# Fitting a minibinder to RusA

How can a small protein cover a greasy surface without stranding the polar groups around it? That is the problem at this site on the crossover junction endodeoxyribonuclease RusA from Corynebacterium, where a helix, a strand and nearby loops mix nonpolar, polar and charged side chains. The binder is a helical protein of 70 residues. All structures and binding changes here are a computational model's predictions, and none has been observed experimentally.

Target sequence: MTAPTTTPLLDCFIPGVPATQGSKRHVGNGRLVEMDKKLPTWRETIRLICRTKYKGEPIDAPVFVSVTFYLDRPKRPKFDRPATPGDLDKYMRALGDGLTGVVLKDDARIVHWDARKEYAPDSHMTGAHVTVKNAA

Starting binder: QSEEVKEAKEFLKKNFTKEEIKELYDIFVEKGDYELVMKKVEEKTGKKSEKYLKNMGVLFLALHDLIENQ

Each variant is made from the running best and compared with it. Substitutions are always in the binder, and they carry forward only when a variant becomes the running best.

## Beside target Leu48 and Arg51

What does changing histidine 64 to aspartate do to target engagement? The histidine rests against target Leu48. Engagement is predicted to strengthen, making this the running best. Asp64 keeps that contact and adds a salt bridge to target Arg51, the likely source of the gain.

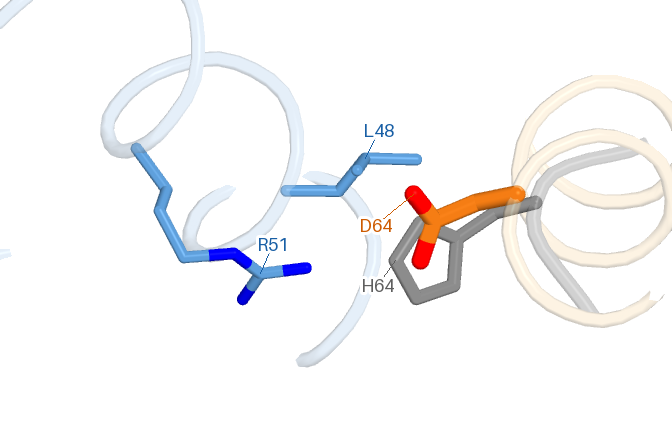
Histidine 64 to aspartate beside target Leu48 and Arg51, with the old side chain gray, the new one orange and target residues blue. Each close-up shows one of several predicted models, with close polar atoms joined by dashes; only those that persist from model to model count as bonds in the text.

Is aspartate 64 to isoleucine affinity-enhancing, affinity-reducing or neutral? The aspartate touches target Leu48 and pairs with Arg51. The prediction is strongly affinity-reducing. Ile64 still meets Leu48, but a hydrocarbon offers the arginine no polar partner, which probably explains the loss.

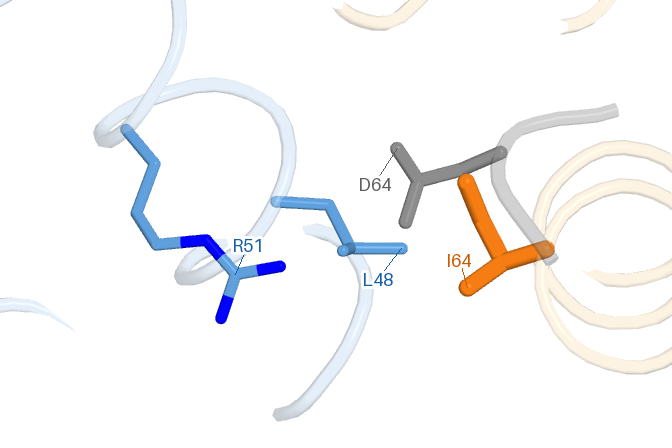
Aspartate 64 to isoleucine, with target Leu48 and Arg51.

## Target His124 and the nonpolar patch

Does leucine 53 to threonine make the binder stick better? The leucine lies against target His124. No, predicted binding is much worse. The shorter Thr53 only grazes the histidine, and binder Phe28 leaves target Leu48 and Ile49. Binder Phe60 takes up those two contacts, apparently without making good the damage.

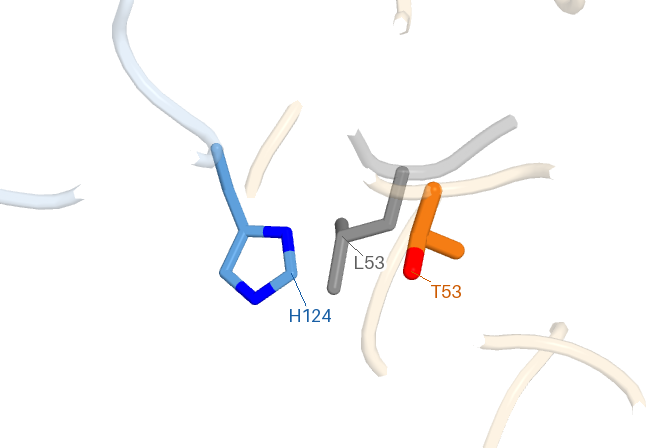
Leucine 53 to threonine, with target His124.

Does binding go up with tyrosine 34 to aspartate plus phenylalanine 60 to leucine? The tyrosine covers target Phe13, Pro15 and Ile49 and hydrogen-bonds to the Phe13 backbone, while the phenylalanine touches Pro15. No, modelled binding falls. Leu60 settles on target Leu48 and Ile49, but Asp34 hardly reaches the target. Trading a ring for a charge beside nonpolar surface is a plausible cost, though the substitutions are not separated.

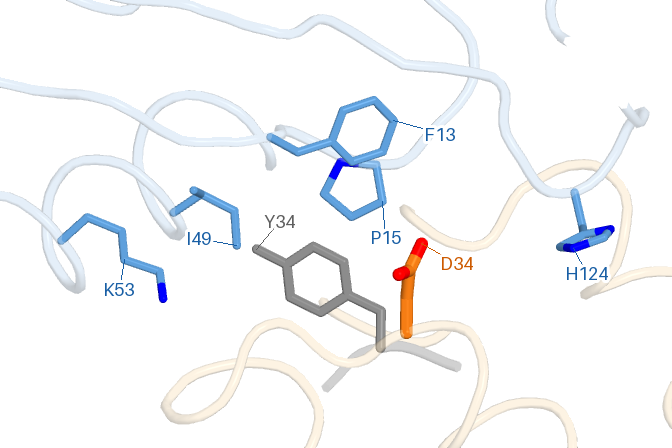
Tyrosine 34 to aspartate, with target Phe13, Pro15, Ile49, Lys53 and His124.

What follows from leucine 53 to methionine together with phenylalanine 60 to leucine? The old residues contact target His124 and Pro15, respectively. Stronger engagement is predicted, and both substitutions enter the running best. Met53 stays on His124, while Leu60 only brushes target Pro15, Leu48 and Ile49. New hydrogen bonds join binder Glu50 to target His124 and the binder's Gly32 backbone to target Lys53, although binder Tyr34 leaves target Phe13. The pair may let the binder seat itself better.

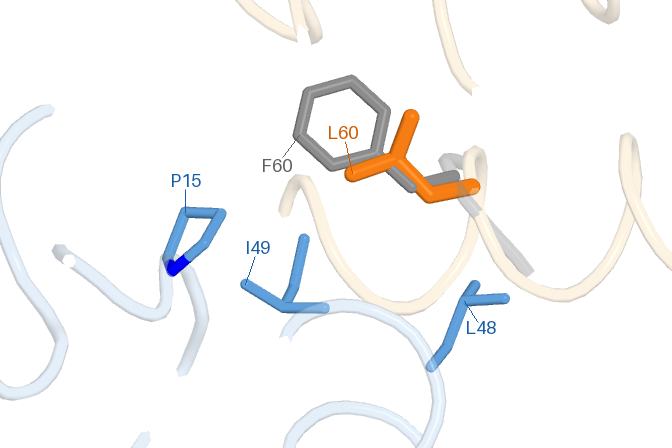
Phenylalanine 60 to leucine, with target Pro15, Leu48 and Ile49.

How would you classify phenylalanine 28 to methionine with methionine 53 to phenylalanine? Phe28 covers target Leu48, Ile49 and Thr52, and Met53 sits on target His124. The model calls it affinity-reducing. Met28 finds no lasting contact, Phe53 scarcely meets the histidine, and binder Glu35 approaches the like-charged target Asp122. Any of these could contribute.

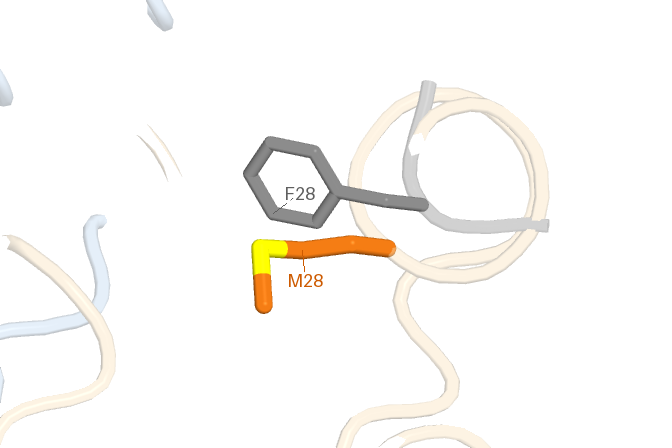
Phenylalanine 28 to methionine, with the old binder laid onto the new pose and no target residue near enough to draw.

## Along the target helix

Would serine 2 to threonine plus aspartate 64 to serine improve the binder's hold? Ser2 grazes target Thr41, and Asp64 contacts target Leu48 and Arg51. No, predicted binding stays roughly level, so neither is kept. Thr2 remains peripheral. Ser64 hydrogen-bonds to Arg51 while binder Glu68 supplies a salt bridge to it, suggesting that the arginine can be satisfied in more than one way.

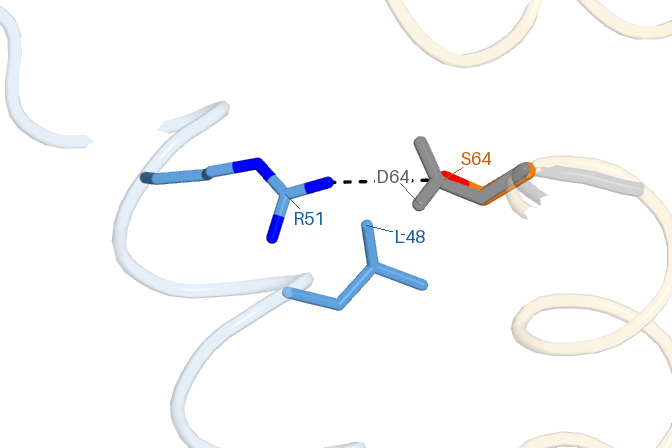
Aspartate 64 to serine, with target Leu48 and Arg51.

Does glycine 32 to tyrosine bind better? This loop glycine hydrogen-bonds through its backbone to target Lys53. No, it is expected to bind worse. Tyr32 lies against target Thr52 and Lys53 and bonds to the Thr52 backbone, but binder Glu50 and Lys54 lose target His124. A bulky addition at one edge may disturb the fit elsewhere.

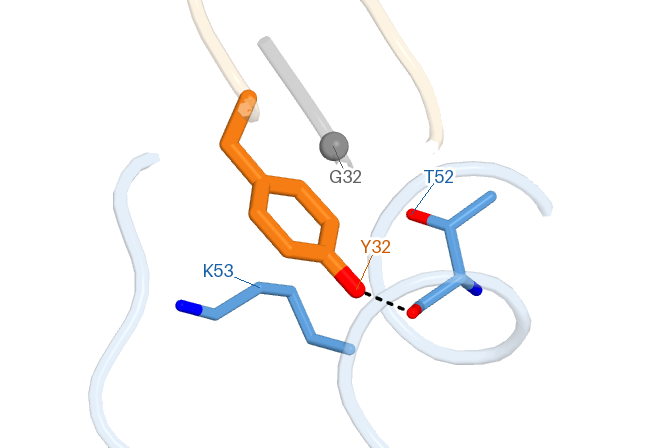
Glycine 32 to tyrosine, with target Thr52 and Lys53.

## Around target His124 and Arg51

How does engagement respond to glutamate 42 to arginine and methionine 56 to glutamine? Glu42 has no stable target contact, and Met56 touches target Pro15. It probably strengthens, and the pair joins the running best. Arg42 hydrogen-bonds to target His124, while Gln56 keeps Pro15 and bonds to the His124 backbone. Both long polar side chains plausibly help, though their shares are unknown.

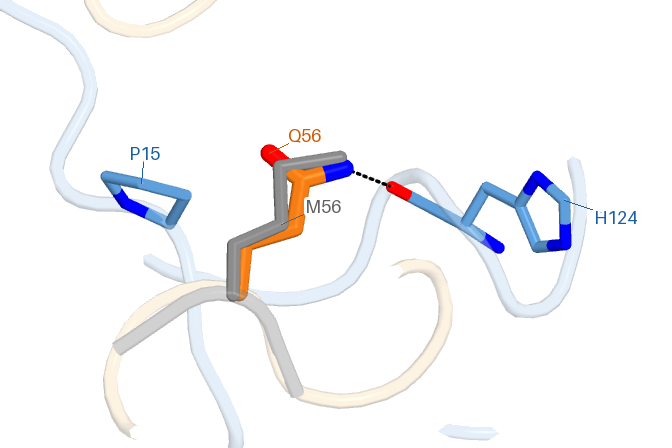
Methionine 56 to glutamine, with target Pro15 and His124.

Does methionine 53 to alanine enhance affinity, reduce it or leave it alone? The methionine leans on target His124. Computed affinity drops sharply. Ala53 still touches the histidine, but binder Arg42 loses its hydrogen bond there. A methyl group may be too small to support this cluster.

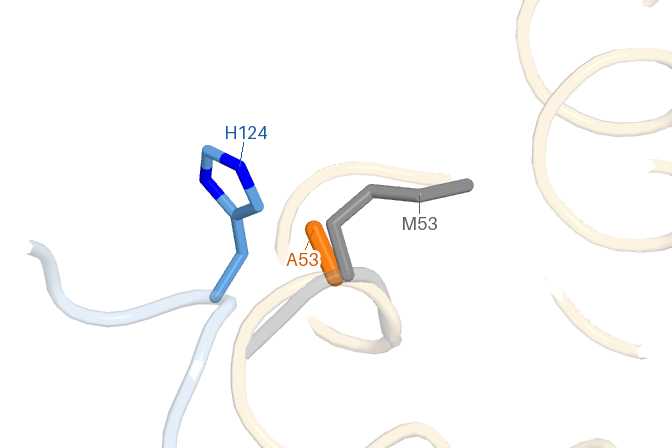
Methionine 53 to alanine, with target His124.

Will aspartate 64 to leucine make the binder stick better? The aspartate still meets target Leu48 and Arg51. No, the prediction is far worse. Leu64 retains only Leu48, and binder Arg42 also lets go of target His124. As with isoleucine, abandoning Arg51 is the likely fault.

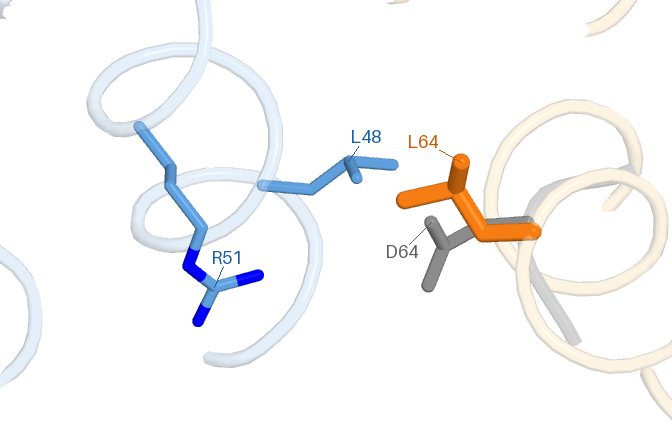
Aspartate 64 to leucine, with target Leu48 and Arg51.

Is binding better with arginine 42 to asparagine and methionine 53 to alanine? Both old residues engage target His124, by hydrogen bonding and packing respectively. No, modelled binding is much weaker. Asn42 has no steady partner, Ala53 skims target Ser123 and His124, and binder Glu50 loses its bond to the histidine. Since the alanine is very costly by itself, the asparagine's effect is uncertain.

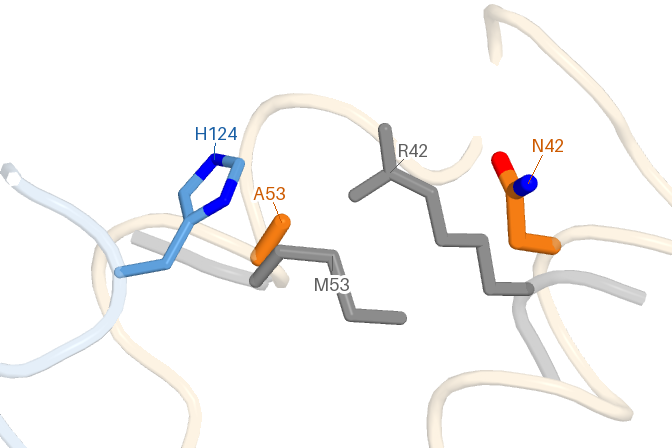
Methionine 53 to alanine and arginine 42 to asparagine, with target His124.

## Across the rim and centre of the site

What is the consequence of serine 2 to threonine alone? The serine makes glancing contact with target Thr41. Engagement is predicted to stay about the same, and the substitution is not kept. Thr2 just brushes target Pro40 and Thr41, probably too lightly to matter.

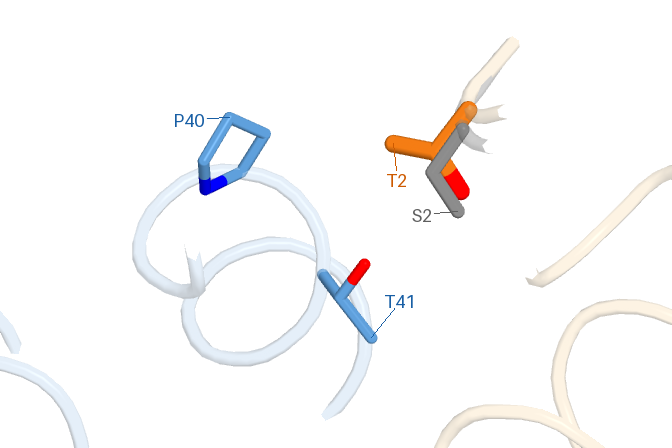
Serine 2 to threonine, with target Pro40 and Thr41.

Which way does affinity go, if either, with tyrosine 34 to methionine and lysine 54 to tyrosine? Tyr34 rests on target Pro15, and Lys54 on target Ser123. Predicted affinity is greatly reduced. Tyr54 reaches both Ser123 and His124 of the target, but Met34 makes no lasting contact, and binder Gly32 and Arg42 lose their hydrogen bonds. Removing the ring at 34 is again a suspect, though not isolated.

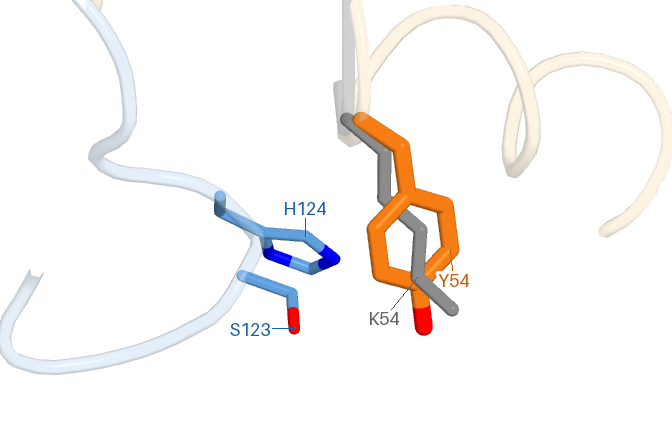
Lysine 54 to tyrosine, with target Ser123 and His124.

Do phenylalanine 28 to tryptophan and methionine 53 to glutamine tighten the hold? Phe28 spans target Leu48, Ile49 and Thr52, while Met53 contacts target His124. No, binding is expected to worsen. Trp28 keeps Leu48 and Ile49 but misses Thr52, and Gln53 stays on His124. Binder Gly32 and Arg42 again lose their bonds. Extra bulk at 28 or polarity at 53 could be responsible.

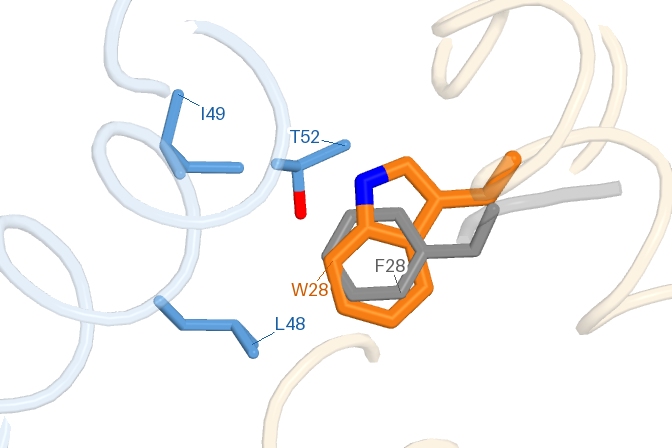
Phenylalanine 28 to tryptophan, with target Leu48, Ile49 and Thr52.

Does binding rise with methionine 53 to alanine plus lysine 54 to arginine? The old residues lie against target His124 and Ser123, respectively. No, it is predicted to fall, though less than with the alanine alone. Ala53 touches His124, and the bond from binder Arg42 disappears. Arg54 adds a hydrogen bond to Ser123, which may partly compensate.

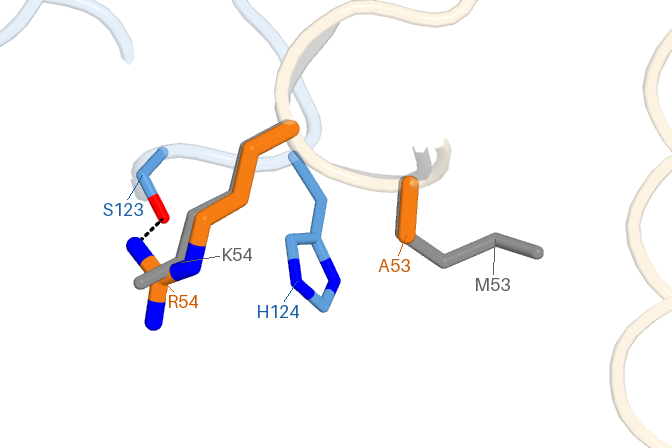
Lysine 54 to arginine and methionine 53 to alanine, with target Ser123 and His124.

What happens to engagement with lysine 31 to glutamine and glycine 57 to alanine? Lys31 grazes target Lys53, and Gly57 lightly touches target Pro15, Gly16 and Thr45. It is probably much weaker. Gln31 has no steady contact, Ala57 presses on Thr45, and binder Arg42, Glu50 and Met53 all lose target His124. The added methyl may wedge the surfaces apart, although the glutamine cannot be ruled out.

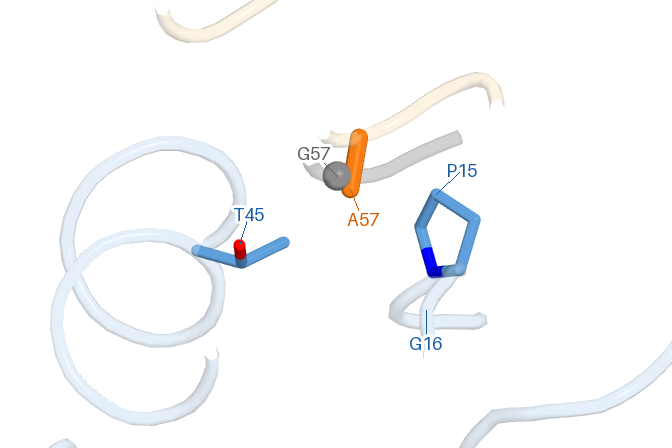
Glycine 57 to alanine, with target Pro15, Gly16 and Thr45.

Is glutamine 56 to arginine enhancing, reducing or neutral? The glutamine touches target Pro15 and bonds to the target's His124 backbone. It is affinity-reducing in the model. Arg56 preserves both interactions, and binder Tyr34 gains a bond to the backbone of target Phe13, so the contacts do not explain the decline.

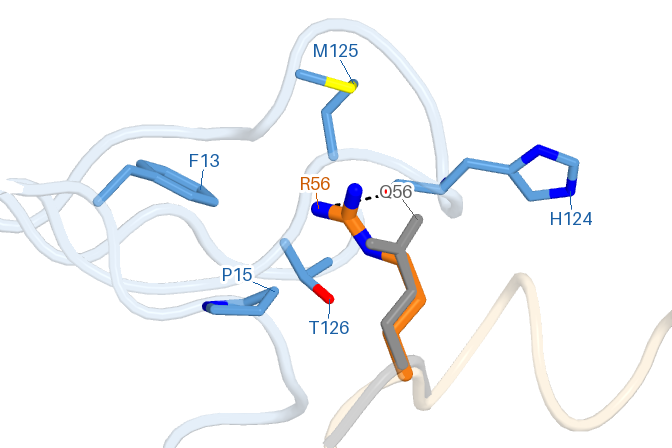
Glutamine 56 to arginine, with target Phe13, Pro15, His124, Met125 and Thr126.

Does phenylalanine 28 to leucine make the binder stick better? The ring covers target Leu48, Ile49 and Thr52. Yes, predicted binding improves, and this becomes the running best. Leu28 holds Leu48 and Thr52, while binder Tyr34 takes over Ile49. The compact, branched side chain may let the two share this patch more snugly.

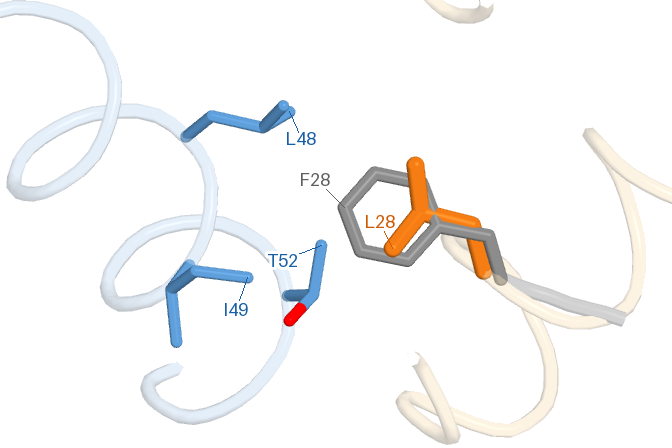
Phenylalanine 28 to leucine, with target Leu48, Ile49 and Thr52.

## What this target wants

The overall best carries Leu28, Arg42, Met53, Gln56, Leu60 and Asp64. It is predicted to bind far better than the starting design, with a confidently modelled interface.

Final binder: QSEEVKEAKEFLKKNFTKEEIKELYDILVEKGDYELVMKKVREKTGKKSEKYMKNQGVLLLALDDLIENQ

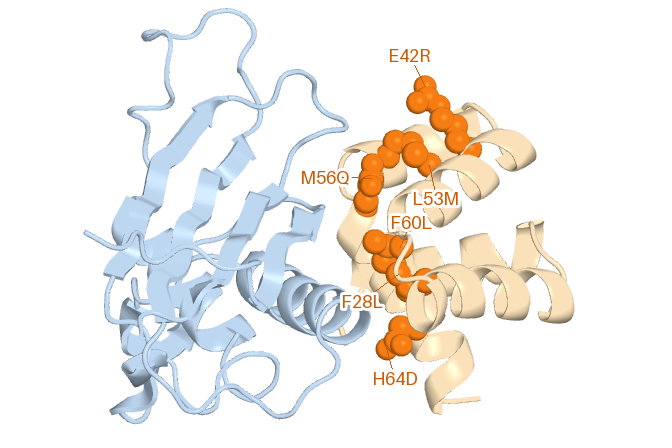
The final complex, with the target pale blue, the binder pale orange and side chains that differ from the start as orange spheres.

The predictions favor close nonpolar packing bordered by polar partners. Binder Leu28 and Leu61 cover the target helix around Leu48, and Tyr34 spans target Phe13, Pro15 and Ile49. Binder position 64 needs a polar partner for target Arg51, with aspartate the best supported. Around target His124, the favored arrangement is a long, flexible nonpolar side chain at binder position 53, with hydrogen bonds from Arg42, Glu50 and Gln56.

The predictions argue against hydrocarbons at binder position 64, short side chains at 53, tyrosine at 32 and arginine at 56. On weaker evidence from paired substitutions, they also discourage replacing Tyr34 or enlarging Gly57. Above all, they disfavor buying a local contact at the expense of the network around target His124.